Editing an antibody against a strand-rich face of Hfq

A protein surface built from β-strands poses an awkward chemical problem: greasy side chains, charged ones and stretches of polar backbone lie close together, and a binder has to cover the first without leaving the others short of partners. Here that surface belongs to the RNA-binding protein Hfq from an Alphaproteobacteria bacterium, and the binder is an antibody Fv, a pair of heavy and light variable domains.

Target sequence: MKDSFQIHDAFLNACRKEKQQVTVFLVNGVKLQGVVSAFDGFAVLLRRSAQTQLVYKHSIATIVPAGSVDIFGKNTEDSAMSYEGDLQIA

Starting design: VH: EVQLVQSGAEVKKPGSSVKVSCKASGGTSGIYVLSWVRQAPGQGLEWMGGYFSLIATANYAQKFQGRVTITADESTSTAYMELSSLRSEDTAVYYCARREYNFTSGDDGQLIIKSYWGQGTLVTVSS VL: DIQMTQSPSSLSASVGDRVTITCRASQSVNDQLNWYQQKPGKAPKLLIYDASNLESGVPSRFSGSGSGTDFTLTISSLQPEDFATYYCQQDGDLPRTFGQGTKLEIK

Co-folded model of the target and the binder:
Amino acid sequence: MKDSFQIHDAFLNACRKEKQQVTVFLVNGVKLQGVVSAFDGFAVLLRRSAQTQLVYKHSIATIVPAGSVDIFGKNTEDSAMSYEGDLQIA
Amino acid sequence: EVQLVQSGAEVKKPGSSVKVSCKASGGTSGIYVLSWVRQAPGQGLEWMGGYFSLIATANYAQKFQGRVTITADESTSTAYMELSSLRSEDTAVYYCARREYNFTSGDDGQLIIKSYWGQGTLVTVSS
Amino acid sequence: DIQMTQSPSSLSASVGDRVTITCRASQSVNDQLNWYQQKPGKAPKLLIYDASNLESGVPSRFSGSGSGTDFTLTISSLQPEDFATYYCQQDGDLPRTFGQGTKLEIK
Repeated sequence: MKDSFQIHDAFLNACRKEKQQVTVFLVNGVKLQGVVSAFDGFAVLLRRSAQTQLVYKHSIATIVPAGSVDIFGKNTEDSAMSYEGDLQIA
Repeated sequence: EVQLVQSGAEVKKPGSSVKVSCKASGGTSGIYVLSWVRQAPGQGLEWMGGYFSLIATANYAQKFQGRVTITADESTSTAYMELSSLRSEDTAVYYCARREYNFTSGDDGQLIIKSYWGQGTLVTVSS
Repeated sequence: DIQMTQSPSSLSASVGDRVTITCRASQSVNDQLNWYQQKPGKAPKLLIYDASNLESGVPSRFSGSGSGTDFTLTISSLQPEDFATYYCQQDGDLPRTFGQGTKLEIK
């Protein structure tokens, strides 16, 4: 099973690993907030307190993490948890 | 500080249209949602629709779908709401309301939300 | 559409009283519930956003709580300038919807 590097998956995985609080704007202007707990090719799970929301990727306009996110240095060691992706940088 | 200044009061006949403007001054950037909200005399607030700046799209409440058009001219920082096929029950004060979402920089970035309202525009629909 | 129901529709209270206004959503809006104050002849003013966050410049006697479907606005010590109508508003889904309002009269 070969996957090419996809920036959106690397970004989501970095947010998940670092347990970043993220703000998600949907294409209709709705704002969501939470921590990325899991994701796959279609959707992202956002957890806020005890509640979890399934958010379809095609409904997302942007994702803004609260802190810095490093998608090029640390992803290769923890790529197996929720989505398999290859980090293809030097 | 942002100020929202709306166009002046209007008196309209049934069946006509009205276009209300909302100009933002004071300059700001970032992601915003600009809503149009109306209030009939003695009544509560009613959301009509909104404009989402990030992807430049408008959305409308189903009640107004087909009669309302919301646009924005970013070069003049002015938004517009046009309501067509006016009826007497459209007599109301029409407000523009802007929610701005700004993220502070750095590793401890925070979402700062600011809200601004225009002064309102009275639209009277009478024979 | 998510229906927002406020309680009470009106109330009278004295300066210094603790006032509580509730808002119930017909389905969960998580914490995406705002509270507005409107005085006669004026535009609404945002008090509380996302259930519990105080807007800049709003006195600390105002507070909000709740999540999901049940929300509360509290004024801990009522002041004469708090005479107004209060609205809750959800922005967790479209269309954005307001509660019917609560008119607060000070005796």

Every structure and outcome below is a computational prediction, with no lab measurement behind it. Binder residues are marked heavy or light, and unmarked residues belong to Hfq. Numbering runs sequentially along each chain rather than following an antibody scheme. Each candidate is built on, and compared with, the best design so far, called the template.

1. Should heavy Asp107Ser with heavy Asp108Glu be considered a gain-of-binding variant? Prediction: No, binding is about the same. Both positions lie in the CDR-H3 loop, at the fringe of the interface. Heavy Asp107 grazes Ala66, Gly67 and Ser68, while the serine grazes only Ala66, as does either acid at heavy 108. There seems to be little here to gain or lose, and the starting design remains the template.

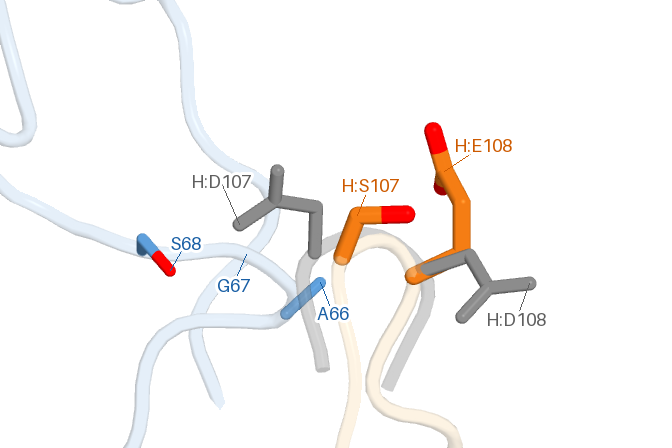
Heavy Asp107Ser and Asp108Glu beside Hfq Ala66, Gly67 and Ser68, with old side chains in gray, new ones in orange and target residues in blue. In every panel, a dashed line is a polar contact in that particular model; a bond that most other predictions lack is treated as absent in the text.

2. How does heavy Ile55Tyr with heavy Thr57Ile fare against Hfq compared with the template? Prediction: It fares far worse. In the template's CDR-H2, heavy Ile55 rests against Val27, a natural pairing of aliphatic side chains, and heavy Thr57 just reaches the same valine. The candidate cannot be placed reliably on Hfq, so its contacts are unknown. Tyrosine may be too bulky here, but either edit could be responsible.

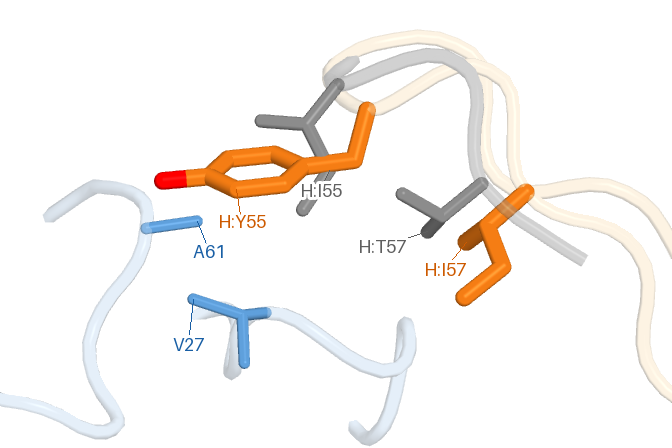
Heavy Ile55Tyr and Thr57Ile with Hfq Val27 and Ala61.

3. How would light Asn30Ile with light Gln32Asn change the interaction? Prediction: It would strengthen it. In CDR-L1, light Asn30 hydrogen-bonds to Gln53, whereas the isoleucine lies against Arg48, Gln51 and Gln53. Shortening light Gln32 gives up a hydrogen bond to the Lys31 backbone and leaves faint contact with Lys31 and Leu32. Arginine and glutamine have hydrocarbon stems, so the isoleucine's packing may outweigh the lost bonds, though the edits are not tested apart. Both enter the template.

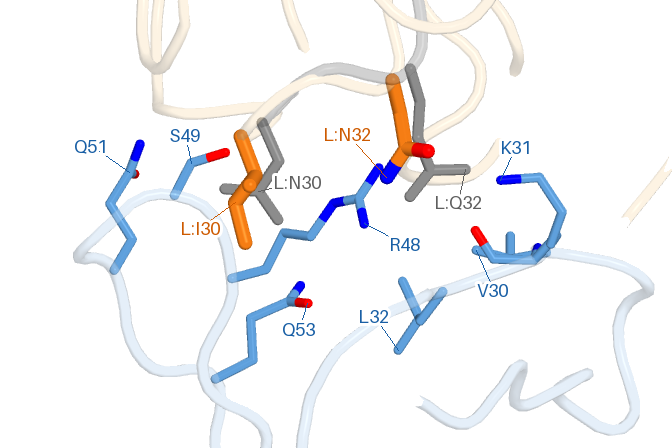
Light Asn30Ile and Gln32Asn among Hfq Val30, Lys31, Leu32, Arg48, Ser49, Gln51 and Gln53.

4. How would binding shift if the binder took on heavy Leu111Phe and light Asp50Asn? Prediction: It would likely weaken sharply. Both original residues meet Lys31: heavy Leu111 in CDR-H3 leans on it, and light Asp50 in CDR-L2 forms a salt bridge with it. No trustworthy arrangement emerges for the candidate. Crowding the lysine and removing its countercharge are both plausible causes, and neither edit is kept.

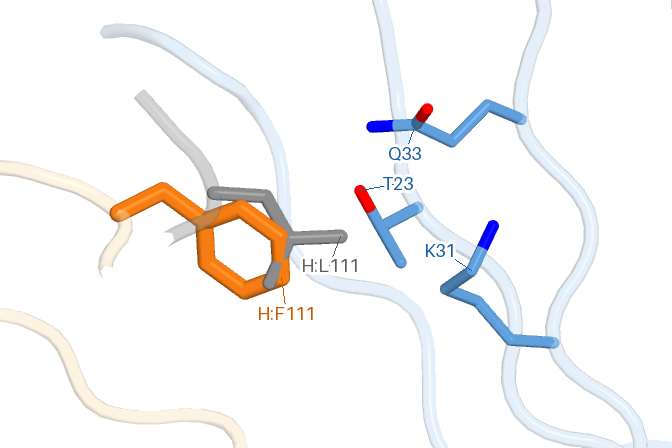
Heavy Leu111Phe, overlaid on the template's pose, with Hfq Thr23, Lys31 and Gln33.

5. For binding to Hfq, is heavy Leu54Trp with heavy Gly106Ile an upgrade or a downgrade? Prediction: A large downgrade. Heavy Leu54 in CDR-H2 sits against Ala61 and Thr62. The tryptophan instead lies on Phe25 and Gly29 and hydrogen-bonds to the Leu26 backbone. Meanwhile, heavy Phe52 loses its packing with Phe25 and Val27, and heavy Asn59 with Asn28, suggesting that the big ring makes its contacts at its neighbours' expense. Heavy 106 in CDR-H3 merely shifts from brushing Ala66 to brushing Gly67 and Ser68, although losing glycine's flexibility could also matter.

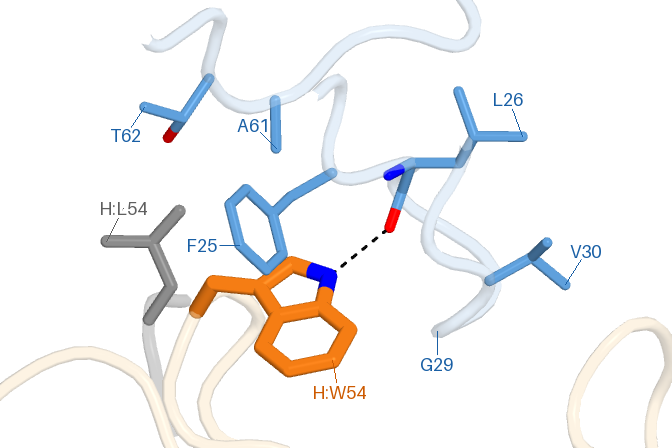
Heavy Leu54Trp with Hfq Phe25, Leu26, Gly29, Val30, Ala61 and Thr62.

6. Relative to the template, would heavy Phe52Ala with light Asp91Tyr be expected to raise or lower binding? Prediction: Lower it greatly, most likely. The ring of heavy Phe52 spans Phe25, Val27 and Gly29, while light Asp91 in CDR-L3 hardly meets Val30. The candidate has no dependable bound structure. Alanine would probably leave a hydrophobic patch uncovered, but the added tyrosine may share the blame.

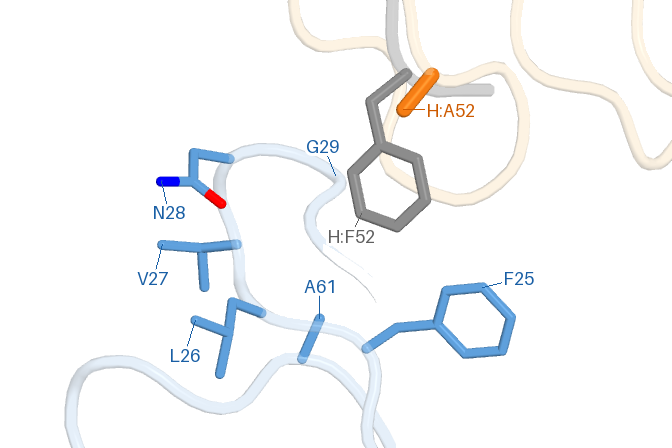
Heavy Phe52Ala, overlaid on the template's pose, with Hfq Phe25 through Gly29 and Ala61.

7. Should heavy Gly109Arg with light Glu55Ala be considered a gain-of-binding variant? Prediction: Yes, it gains binding. Heavy Gly109 in CDR-H3 hydrogen-bonds to Ala66, backbone to backbone. Arginine keeps that bond, settles against Ala66 and adds hydrogen bonds to the backbone of Pro65 and Gly67. Elsewhere, light Asn32 gains a hydrogen bond to Lys31. A long side chain rich in donors suits exposed carbonyls, making arginine the likelier contributor. Light 55 in CDR-L2 has no lasting contact either way, though an indirect effect is possible. Both edits join the template.

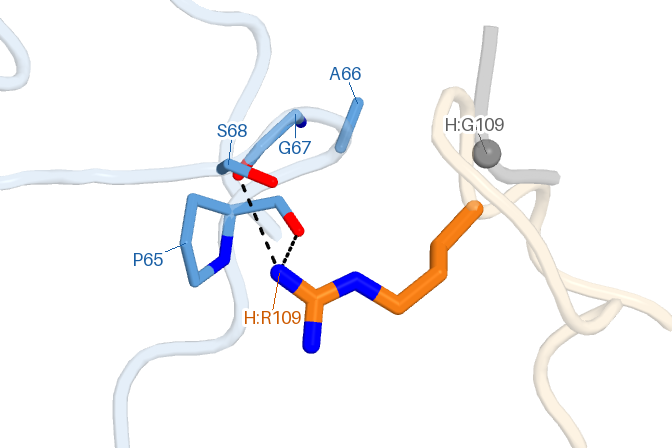
Heavy Gly109Arg alongside Hfq Pro65, Ala66, Gly67 and Ser68.

8. How does heavy Ile55Met with light Gly92Thr fare compared with the template? Prediction: It fares about equally. Methionine preserves the packing with Val27 and extends it to Ala61. In CDR-L3, the threonine skims Val30, as glycine does, and also Gln53. Light Asp31 gains packing against Arg48, and light Asn32 bonds to the Lys31 backbone. These extra contacts bring no clear benefit, so the template stands.

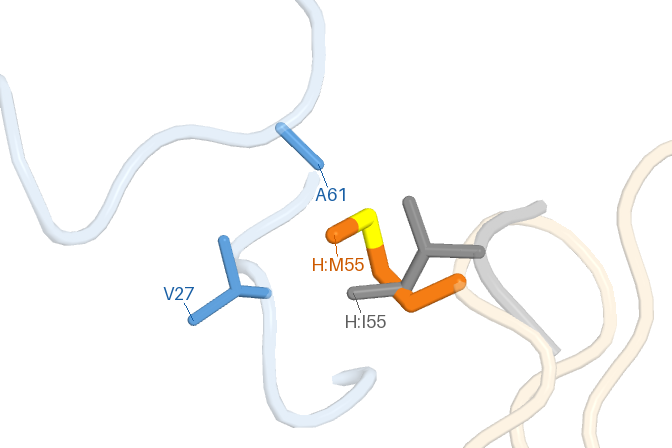
Heavy Ile55Met with Hfq Val27 and Ala61.

9. How would heavy Asp107Arg with light Asp31Trp change the interaction? Prediction: It would weaken it. Heavy 107 stays in loose touch with Ala66, Gly67 and Ser68. In CDR-L1, the salt bridge from light Asp31 to Arg48 gives way to tryptophan packing against Arg48, Ser49 and Gln51. Light Ser28 loses a hydrogen bond to Gln51, light Ile30 comes off Arg48, and the bond from light Asn32 to Lys31 moves to the lysine's backbone. Extra surface appears to be a poor substitute for the charge pair.

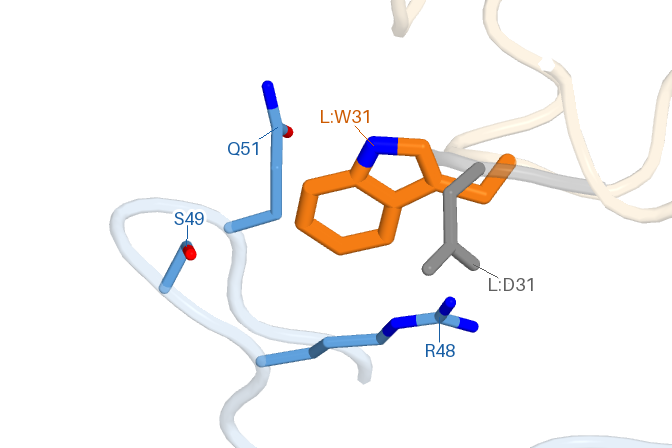
Light Asp31Trp with Hfq Arg48, Ser49 and Gln51.

10. How would binding shift if the binder took on light Asp31Tyr and light Asp50Glu? Prediction: It would likely weaken a great deal. Tyrosine trades the Arg48 salt bridge for packing there and a hydrogen bond to the Gln33 backbone. The longer glutamate pairs with Arg48 as well as Lys31. New hydrogen bonds link light Asn32 to the Lys31 backbone and light Ser67 to Gln51, but light Ser28 loses Gln51, light Ile30 loses Arg48 and heavy Asn59 loses Asn28. Giving Arg48 a different acid apparently does not replace the original arrangement.

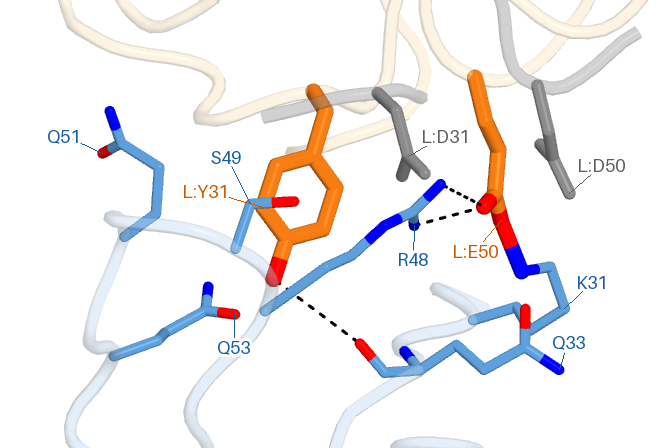
Light Asp31Tyr and Asp50Glu among Hfq Lys31, Gln33, Arg48, Ser49, Gln51 and Gln53.

11. Is heavy Asp107Leu with light Ser28Ile an upgrade or a downgrade? Prediction: Neither; a sideways move. Leucine grazes the same Ala66 to Ser68 stretch as aspartate. In CDR-L1, isoleucine reduces the Gln51 hydrogen bond to a passing touch, while light Asn32 picks up a bond to the Lys31 backbone. The serine's bond looks dispensable, or at least easily offset. The template is unchanged.

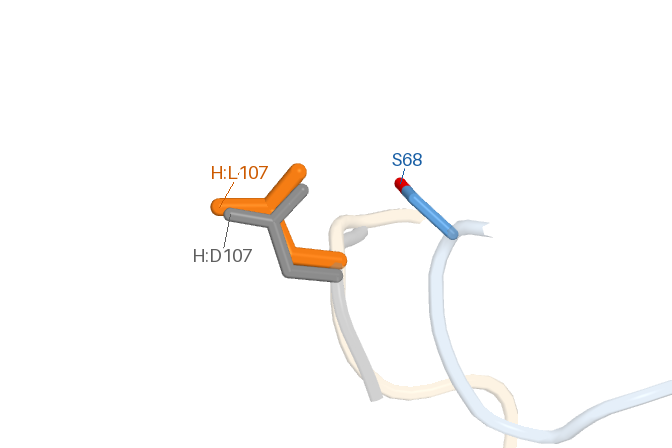
Heavy Asp107Leu near Hfq Ser68.

12. Would heavy Asp107Arg with light Gly92Ala be expected to raise or lower binding? Prediction: Neither; it would likely leave binding unchanged. Both positions retain their marginal contacts, heavy 107 with Ala66 to Ser68 and light 92 with Val30, and neither edit is adopted. Because the same arginine is tolerated here, light Asp31Trp is the probable cause of the decline in candidate 9.

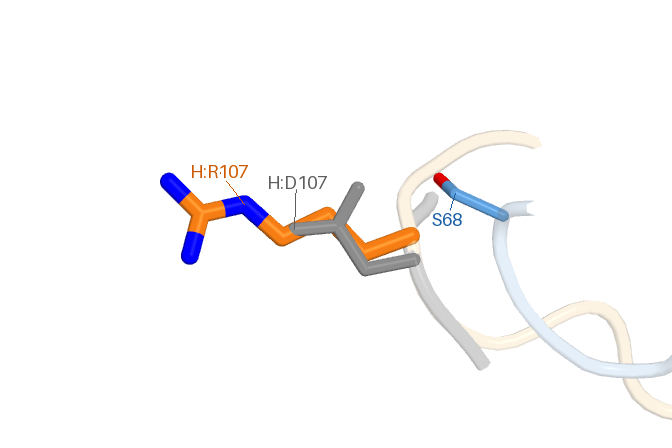
Heavy Asp107Arg near Hfq Ser68.

13. Should heavy Leu54Phe with heavy Leu111Phe count as a gain-of-binding variant? Prediction: No, it loses binding by a wide margin. Heavy Leu54 fits against Ala61 and Thr62, and heavy Leu111 against Lys31, but with rings in their place the antibody's position becomes uncertain. Together with candidates 4 and 5, this suggests limited room for aromatics, although neither position is ever edited alone.

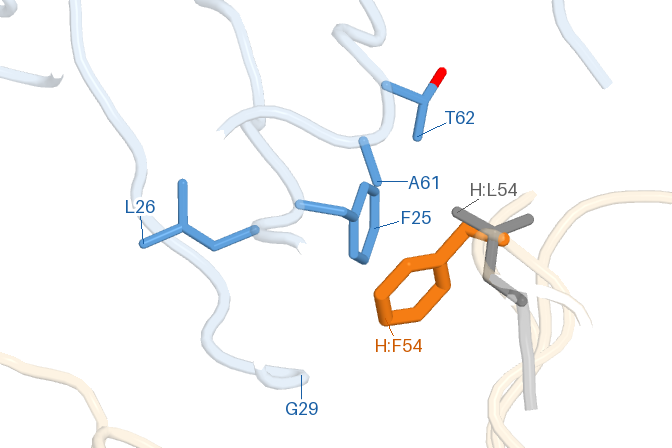
Heavy Leu54Phe with Hfq Phe25, Leu26, Gly29, Ala61 and Thr62.

14. How does heavy Ile55Trp with light Ile30Leu fare compared with the template? Prediction: It fares much worse. Tryptophan keeps Val27 and adds Ala61, while leucine holds Gln51 and Gln53 but lets go of Arg48. Heavy Phe52 replaces heavy Asn59 against Asn28, and light Asp31 gains packing with Arg48. Methionine at heavy 55 reaches the same partners without penalty in candidate 8, so those contacts alone do not explain the drop. Ring bulk, leucine's different branching or both may be at work.

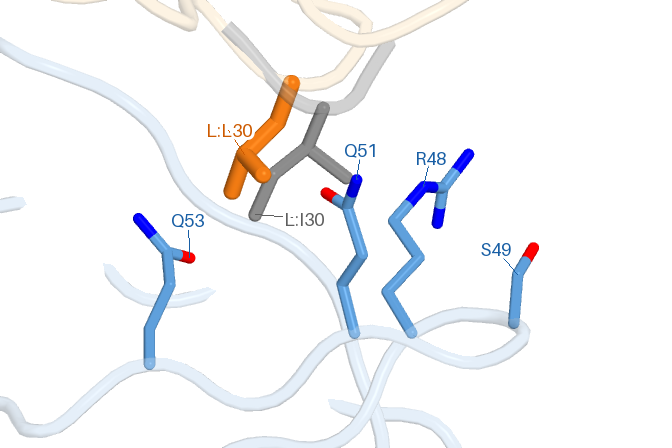
Light Ile30Leu with Hfq Arg48, Ser49, Gln51 and Gln53.

15. How would heavy Asp108Met with light Asn32Asp change the interaction? Prediction: It would weaken it severely. Light Asn32 hydrogen-bonds to Lys31, so an acid might seem a natural fit. Instead, the antibody is modelled in a different pose, with the aspartate forming salt bridges to Arg16 and Lys17, and heavy 108 brushing Phe5 rather than Ala66. The new charge may favor a competing basic patch, though the methionine's role is unresolved.

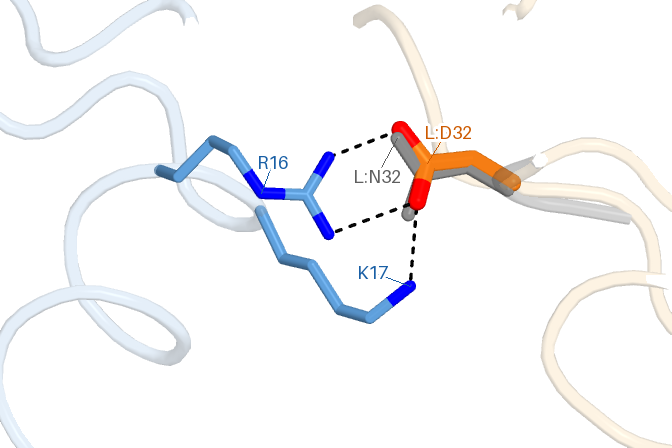
Light Asn32Asp with Hfq Arg16 and Lys17, the template overlaid on the candidate's pose.

16. How would binding shift if the binder took on heavy Phe103Val and light Gly92Pro? Prediction: It would likely fall steeply. Heavy Phe103 in CDR-H3 covers Thr23, Phe25 and Val64, whereas valine reaches only Val64. Proline skims Leu32 as well as Val30. Light Asp31 gains packing with Arg48, but light Leu94 loses Val30 and light Asn32 loses its Lys31 bond. Threonine and alanine are tolerated at light 92, which points to the missing ring, proline's backbone constraint or both.

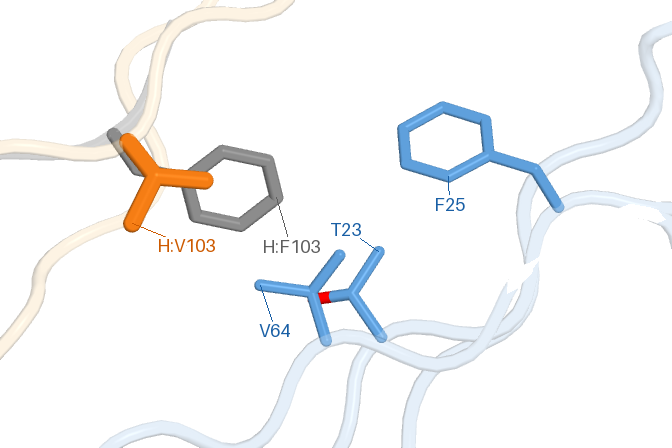
Heavy Phe103Val with Hfq Thr23, Phe25 and Val64.

The best design overall is candidate 7, carrying light Asn30Ile, light Gln32Asn, light Glu55Ala and heavy Gly109Arg. It is predicted to bind far better than the starting design, and its interface is modelled with confidence.

Final design: VH: EVQLVQSGAEVKKPGSSVKVSCKASGGTSGIYVLSWVRQAPGQGLEWMGGYFSLIATANYAQKFQGRVTITADESTSTAYMELSSLRSEDTAVYYCARREYNFTSGDDRQLIIKSYWGQGTLVTVSS VL: DIQMTQSPSSLSASVGDRVTITCRASQSVIDNLNWYQQKPGKAPKLLIYDASNLASGVPSRFSGSGSGTDFTLTISSLQPEDFATYYCQQDGDLPRTFGQGTKLEIK

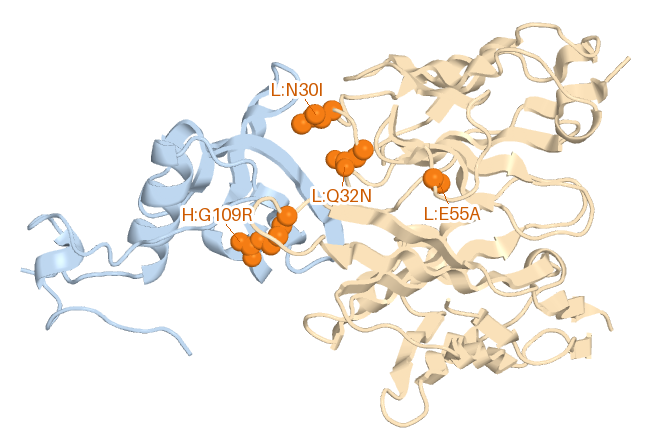
The final complex, with Hfq in pale blue, the binder in pale orange and side chains that differ from the start as orange spheres.

So what does Hfq want from a binder? Since the edits come in pairs, lessons about single positions are inferences. The predictions favor a hydrophobic core around Phe25 and Val27, with aromatic rings at heavy 52, 101 and 103, flanked by medium-sized, nonaromatic side chains at heavy 54, 55 and 111. Beside that core, they favor aspartates at light 31 and 50 facing Arg48 and Lys31, isoleucine at light 30 across Arg48, Gln51 and Gln53, and a neutral amide at light 32. At heavy 109, they favor an arginine that reaches the backbone from Pro65 to Gly67.

Heavy 107 tolerates varied side chains and light 92 accepts small ones, with no predicted gain. The changes to avoid, by these predictions, are shrinking the core rings, swapping their aliphatic neighbours for aromatics, disturbing the salt bridges and adding an acid at light 32 simply because a lysine is near.